Mutating a minibinder against a gp53-like domain-containing protein

The target is the gp53-like domain-containing protein of Sutterella wadsworthensis.

Target sequence: MTEGGPSAGYQKFANGLMIQWGKNVANSNNAKVVTFTFPVPFAASPIIASMTQCIAGTWGYSFTYEAYLTATGFKYASGGNVNADGSSALYWIAIGAWK

Starting binder: DKNLRYIQRLLKIRLKPVKESMKKIEKSKKPIKSGFSKKEILKQLKKQFKLLKKAEKIVKKLQ

A model of the two together, with the target as the first chain:
């Protein structure tokens, strides 16, 4: 079962695995911690992999907190060096059980 | 599968920028504007890199 498009969505597999993915806007002007809820809950806490996108000529960071990772969501932090607002995004991929 | 190909491509393209960000942060003498320490940021980015490699293997196997 699949919902969403290439840039965001979820896909369930017959073997019991589900992948969910997306792109969240990160505010790099100030450090922020954001709580995000998965579109579809997992049966148990998934693994989550995340990536930072930075605008050329600046740098930023974003990362997920494994301690706050649950079957329903995760927390992530973002920020950067200097006033490079909108210079980062969090691309995330979560893999876990749907049943 | 269109979704799996997108995800695999995203993982392939984005691993290098994560590694480059860690190097820039390690070498930077500029203060981090606010929030987390340099040490904590580097610790978390290293964890992300390991998790990205794991996710890449799983996605490959699902194809």
């Amino acid at each position: 079962m699949t919902e969403g498009g290439p840039s965001a969505g979820y896909q369930k597999f017959a073997n019991g695995l589900m992948i969910q993915w997306g792109k969240n806007v990160a505010n790099s002007n100030n450090a922020k911690v954001v709580t995000f809820t998965f579109p579809v809950p997992f049966a148990a806490s998934p693994i989550i992999a995340s990536m930072t996108q930075c605008i050329a000529g600046t740098w930023g960071y974003s990362f997920t907190y494994e301690a706050y990772l649950t079957a329903t969501g995760f927390k992530y932090a973002s920020g950067g060096n200097v006033n490079a607002d909108g210079s980062s995004a969090l691309y995330w991929i979560a893999i876990g059980a749907w049943k | 599968d269109k979704n799996l190909r997108y995800i695999q491509r995203l993982l392939k393209i984005r691993l290098k920028p994560v590694k480059e960000s860690m190097k820039k942060i390690e070498k930077s003498k500029k203060p981090i504007k606010s929030g987390f320490s340099k040490k904590e940021i580097l610790k978390q980015l290293k964890k992300q890199f390991k998790l990205l490699k794991k996710a890449e293997k799983i996605v490959k196997k699902l194809q």

Every structure and binding change described here is a computed prediction, not a measurement.

Round 1 makes p.Arg14Met and p.Ile25Ala in the binder's first helix. Arg14 touches target Met51 and hydrogen-bonds to Tyr91, while Ile25 rests on target Trp59. True or false: this variant binds less tightly than the starting binder?

Prediction: False; it binds more tightly, and becomes the parent sequence. Met14 lies against target Ser50, Met51, Tyr91 and Trp92, and Ala25 still touches Trp59. An uncharged chain probably suits this largely nonpolar patch, though either mutation could be responsible.

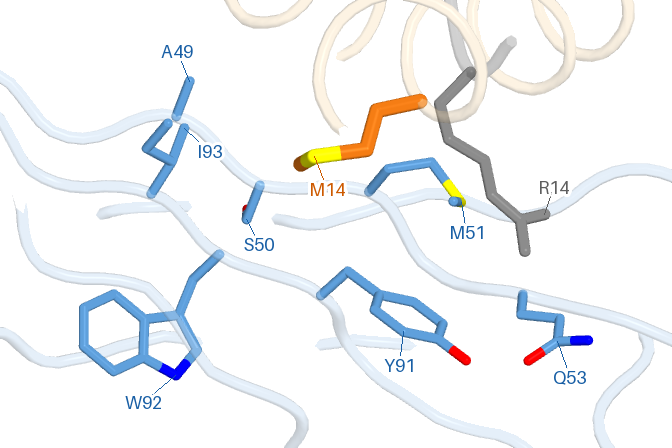
Binder p.Arg14Met, with the old side chain gray, the new one orange, and target residues including Met51 and Tyr91 blue. Each close-up shows one of several predicted models, with close polar atoms joined by dashes; a bond that most other predictions lack is treated as absent in the text.

Round 2 tries p.Tyr6Lys and p.Met14Ile. In the first helix, Tyr6 touches target Pro6 and Trp21, and Met14 occupies the patch around target Met51. Does binding go up, go down or stay flat?

Prediction: Down, sharply. Lys6 makes no lasting contact, and Ile14 reaches only target Thr52 and Tyr91. Lost packing at either position could explain the fall.

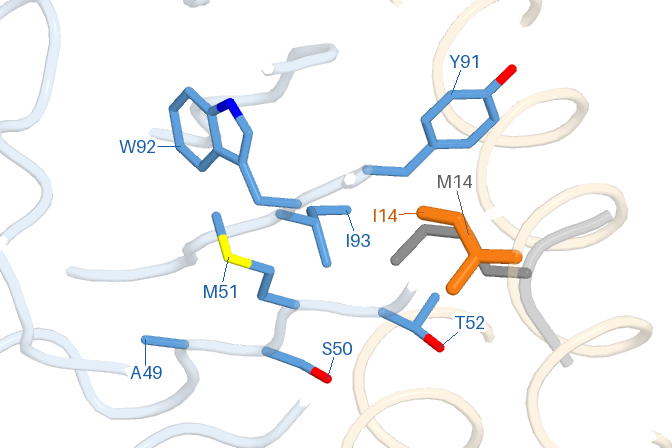
Binder p.Met14Ile beside target Met51, Thr52 and Tyr91.

For round 3, assume p.Ser21Val and p.Gln44Lys are introduced. Ser21, in the first helix, touches target Trp59 and hydrogen-bonds to the Gly60 backbone; Gln44, in the second, meets target Phe63. Is binding expected to drop?

Prediction: Yes, steeply. The new side chains still touch the same aromatic rings, but valine cannot supply serine's hydrogen bond. That loss may matter, as may lysine's added charge.

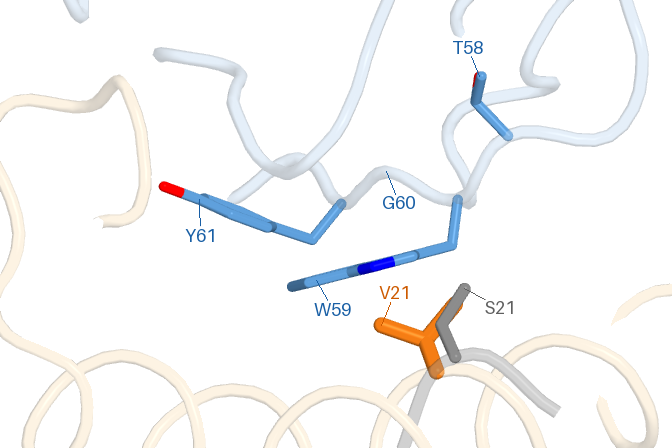
Binder p.Ser21Val near target Trp59 and Gly60.

Round 4 makes p.Met14Val alone, replacing the side chain that spans target Ser50, Met51, Tyr91 and Trp92. True or false: the variant binds less tightly than the parent sequence?

Prediction: True. Val14 touches only target Met51. A short, branched side chain apparently cannot cover the surface that methionine does.

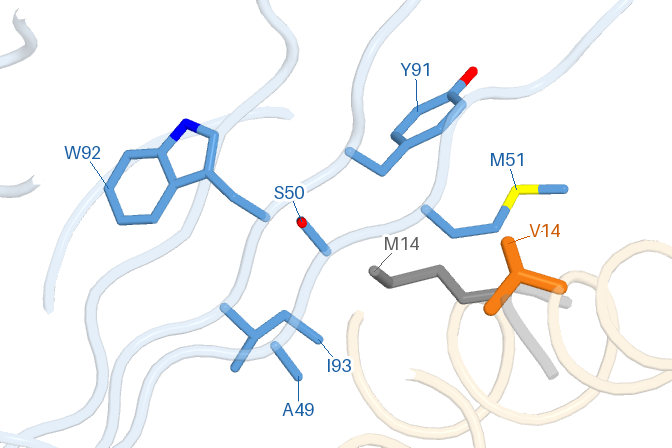
Binder p.Met14Val with target Ser50, Met51, Tyr91 and Trp92.

Round 5 pairs p.Tyr6Ala with p.Leu52Phe. Tyr6 leans on target Trp21 and hydrogen-bonds to the Pro6 backbone; Leu52, in the second helix, touches target Ala49. Is binding up, down or flat?

Prediction: Down. Phe52 additionally reaches target Ser50, Met51 and Ile93, but Ala6 finds no stable partner. As in round 2, removing the tyrosine may be costly, though neither round isolates it.

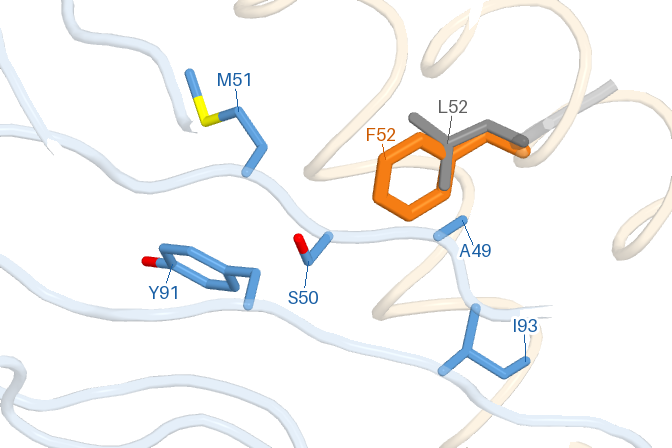
Binder p.Leu52Phe near target Ala49, Met51 and Ile93.

In round 6, suppose we introduce p.Ile13Phe and p.Ser21Tyr along the first helix. Ile13 only grazes target Met51, and Ser21 contacts target Trp59 and Gly60. Should we expect binding to drop?

Prediction: No, it rises, and both mutations join the parent sequence. Phe13 settles against target Met51 and Tyr91. Tyr21 covers target Trp59 and Gly60 and hydrogen-bonds to the Cys54 backbone. The larger rings plausibly fill vacant space, though their contributions cannot be separated here.

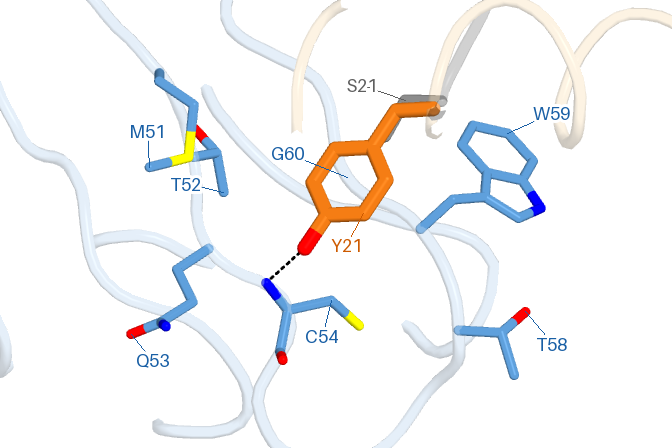
Binder p.Ser21Tyr beside target Cys54, Trp59 and Gly60.

Round 7 brings p.Met14Thr and p.Ile41Phe. Met14's patch now includes target Ile93, while Ile41, in the second helix, meets target Trp59, Tyr61 and Phe63. True or false: binding is weaker than with the parent sequence?

Prediction: True, much weaker. Thr14 touches only target Met51 and Trp59, and Phe41 loses Trp59. Small, polar threonine is probably a poor substitute on a greasy surface, and phenylalanine may add to the cost.

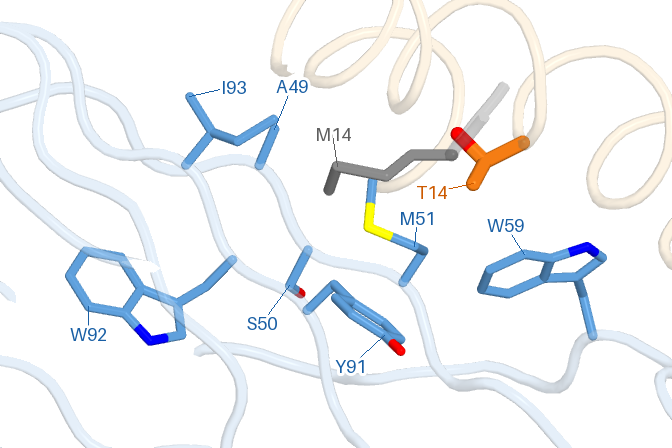
Binder p.Met14Thr with target Met51, Trp59 and Tyr91.

Round 8 makes p.Lys24Ala and p.Ala25Glu, late in the first helix. Both original residues touch target Trp59, and Lys24 hydrogen-bonds to the target's Thr58 backbone. Where does binding go: up, down or flat?

Prediction: About flat, so the parent sequence stays. Ala24 still touches target Trp59 but loses the hydrogen bond, while Glu25 gains one to target Tyr61. The changes may offset each other.

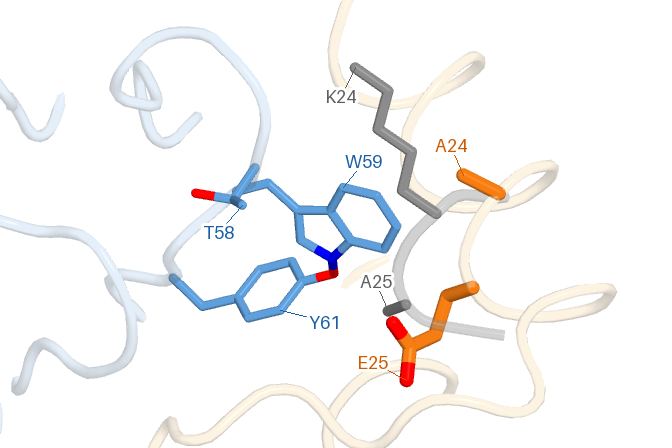
Binder p.Lys24Ala and p.Ala25Glu near target Thr58, Trp59 and Tyr61.

For round 9, assume p.Met14Phe and p.Tyr21His. Met14 covers the target strands around Met51 and Tyr91, and Tyr21 spans target Cys54, Trp59 and Gly60. Is binding predicted to drop?

Prediction: Yes, it drops. Phe14 keeps target Met51 and Tyr91 but misses Ser50, Trp92 and Ile93, and His21 merely brushes target Thr52. Phenylalanine may be too rigid for its site, and histidine too short for its own.

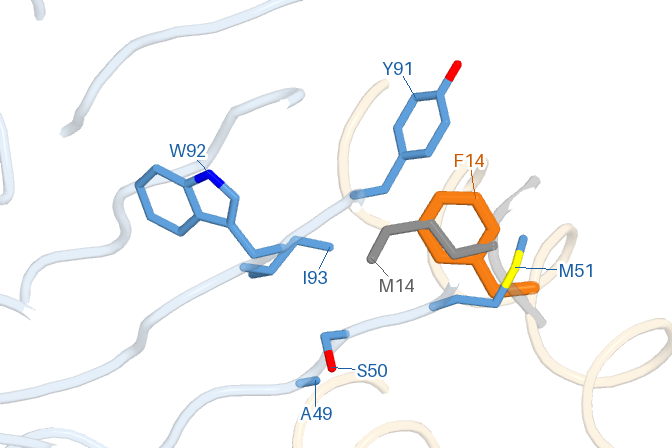
Binder p.Met14Phe beside target Met51, Tyr91 and Ile93.

Round 10 combines p.Met14Tyr with p.Gln48Asn. Met14 sits on the same patch, and Gln48, in the second helix, hydrogen-bonds to target Ser50 and Thr64. True or false: this variant holds the target less tightly than the parent sequence does?

Prediction: True, far less tightly. Tyr14 retains only target Met51 and Tyr91, while the shorter Asn48 keeps target Ser50 but loses Thr64. Again a ring at position 14 seems to fit poorly, although the missing hydrogen bond could contribute.

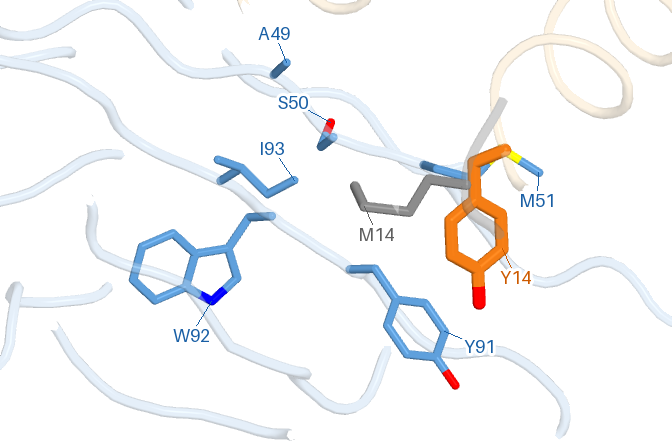
Binder p.Met14Tyr with target Ser50, Met51 and Tyr91.

Round 11 makes p.Ser34Gln in the loop between the binder's helices, where serine hydrogen-bonds to target Tyr61. Is binding up, down or flat?

Prediction: Roughly flat, and the mutation is not kept. Gln34 instead bonds to the backbones of target Asn29 and Gly80 and touches Asn30. Exchanging polar contacts may gain little because water competes for the same groups.

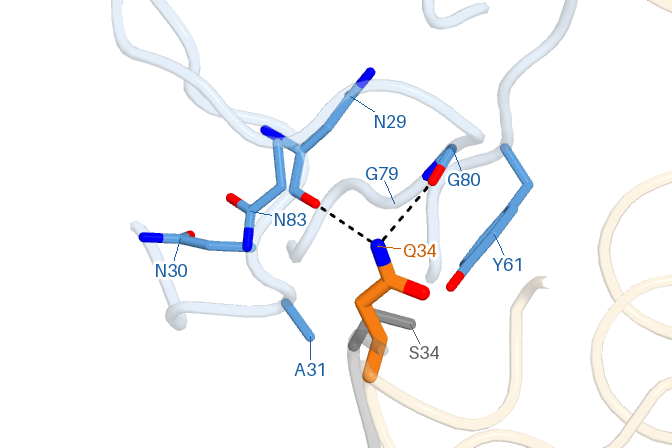
Binder p.Ser34Gln near target Asn29, Asn30, Tyr61 and Gly80.

In round 12, suppose p.Tyr21Ile and p.Lys24Tyr are made. Tyr21 and Lys24 both touch target Trp59, and hydrogen-bond to the target backbone at Cys54 and Thr58, respectively. Is binding expected to fall?

Prediction: Yes, by a wide margin. Ile21 touches target Cys54 and Tyr24 touches target Trp59, but both hydrogen bonds disappear. Since round 8 tolerates losing Lys24, position 21 is the likelier cause.

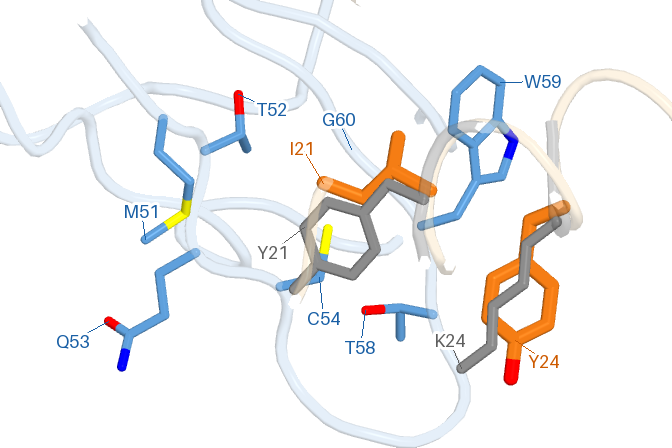
Binder p.Tyr21Ile and p.Lys24Tyr beside target Cys54, Thr58 and Trp59.

Round 13 makes p.Phe13Met alone, replacing a ring that rests on target Met51 and Tyr91. True or false: the variant binds less tightly than the parent sequence?

Prediction: True. Met13 keeps target Tyr91 but loses Met51. A broad aromatic face seems to bridge them better from this position.

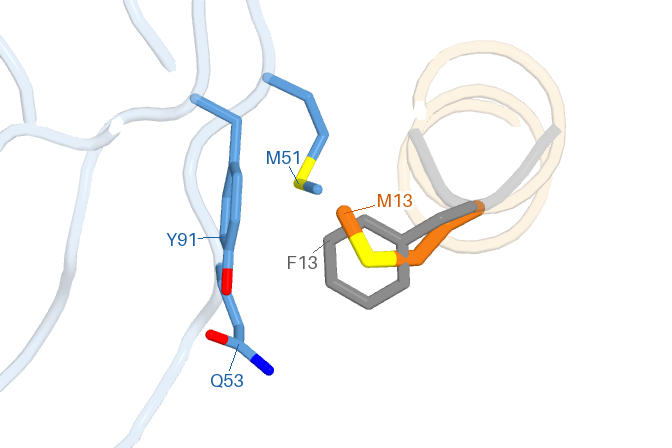
Binder p.Phe13Met with target Met51, Gln53 and Tyr91.

Round 14 makes p.Pro17Leu within the first helix, where proline touches target Met51. Does binding move up, move down or stay flat?

Prediction: Up, and the mutation enters the parent sequence. Leu17 touches target Gln53 as well as Met51, and binder Tyr21 gains packing against target Met51 and Cys54. Leucine also restores the backbone amide hydrogen that proline lacks, so a steadier helix may contribute.

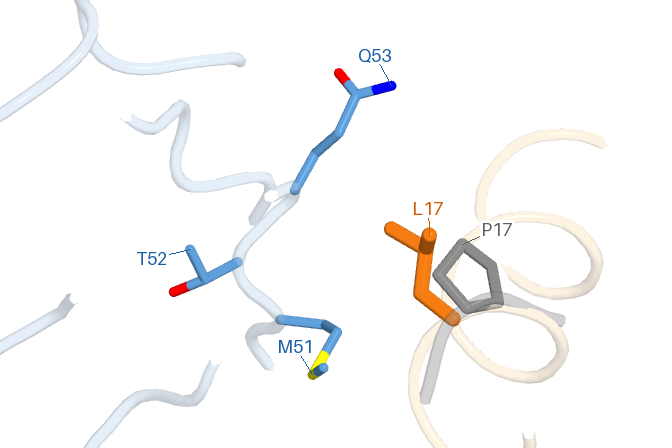
Binder p.Pro17Leu near target Met51, Thr52 and Gln53.

For round 15, assume p.Gln44Glu, at the second-helix position lying against target Phe63. Is binding predicted to drop?

Prediction: No, it stays about level, and the parent sequence is unchanged. Glu44 keeps that contact and adds a hydrogen bond to the target's Thr64 backbone. The cost of stripping water from a charged group may cancel the gain.

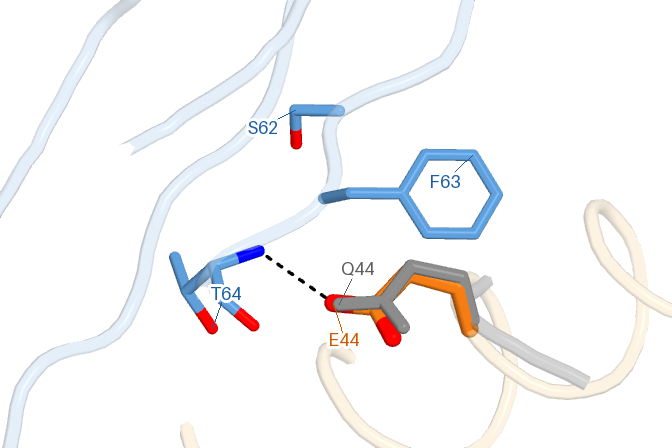
Binder p.Gln44Glu beside target Phe63 and Thr64.

Round 16 pairs p.Ile7Tyr with p.Lys33Leu. Ile7, in the first helix, touches target Ile19 and Trp21; Lys33, in the loop, hardly reaches target Asn83. True or false: binding is weaker than with the parent sequence?

Prediction: True, far weaker. Yet Tyr7 keeps those neighbors and hydrogen-bonds to target Gln11, and Leu33 meets target Trp59, Gly60, Tyr61 and Gly80. These contacts do not explain the decline, though losses elsewhere, including binder Lys24's bond to target Thr58, suggest a disturbed fit.

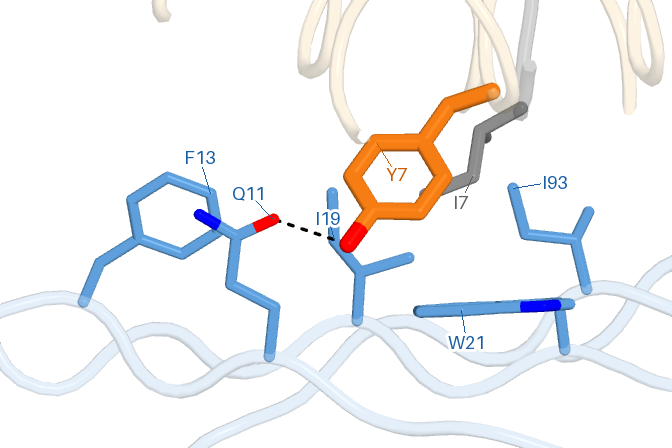
Binder p.Ile7Tyr with target Gln11, Ile19 and Trp21.

The best design comes from round 14 and carries p.Ile13Phe, p.Arg14Met, p.Pro17Leu, p.Ser21Tyr and p.Ile25Ala. Its interface is modelled with confidence, and it is predicted to bind far better than the starting binder.

Final sequence: DKNLRYIQRLLKFMLKLVKEYMKKAEKSKKPIKSGFSKKEILKQLKKQFKLLKKAEKIVKKLQ

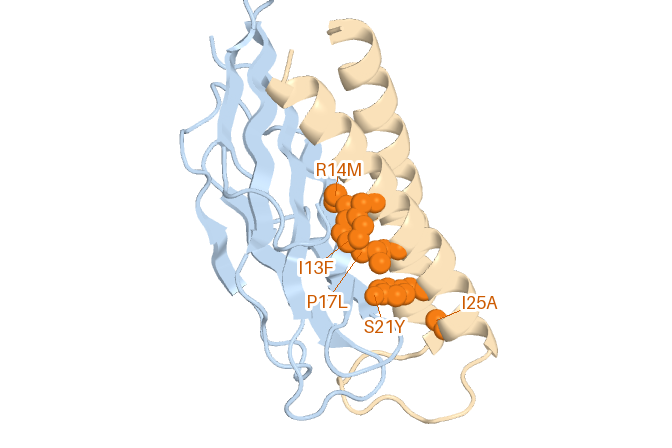
The whole final complex, with the target pale blue, the binder pale orange and side chains that differ from the start as orange spheres.

What, then, does this target want? The predictions favor a largely nonpolar first helix laid across the target strands around Met51, Tyr91 and Ile93. Single mutations give the clearest support: phenylalanine over methionine at binder position 13, methionine over valine at 14, and leucine over proline at 17. Paired mutations suggest tyrosine at 21, whose ring and hydroxyl can link target Trp59 and Cys54, and tyrosine at 6, against target Pro6 and Trp21.

The favored design also keeps binder Ile7 against target Ile19 and Trp21, binder Phe36 and Ile41 against target Tyr61 and Phe63, and binder Gln48 bonded to target Ser50 and Thr64, though none is tested alone.

The predictions discourage branched or aromatic replacements at binder position 14, smaller residues at 21, and removal of the ring at 6, with the caution that most of these changes come paired with others. The polar swaps at 34 and, with glutamate, at 44 leave predicted binding about level. Overall, the models favor side chains shaped to the target's nonpolar surface over extra bulk or extra hydrogen bonds alone.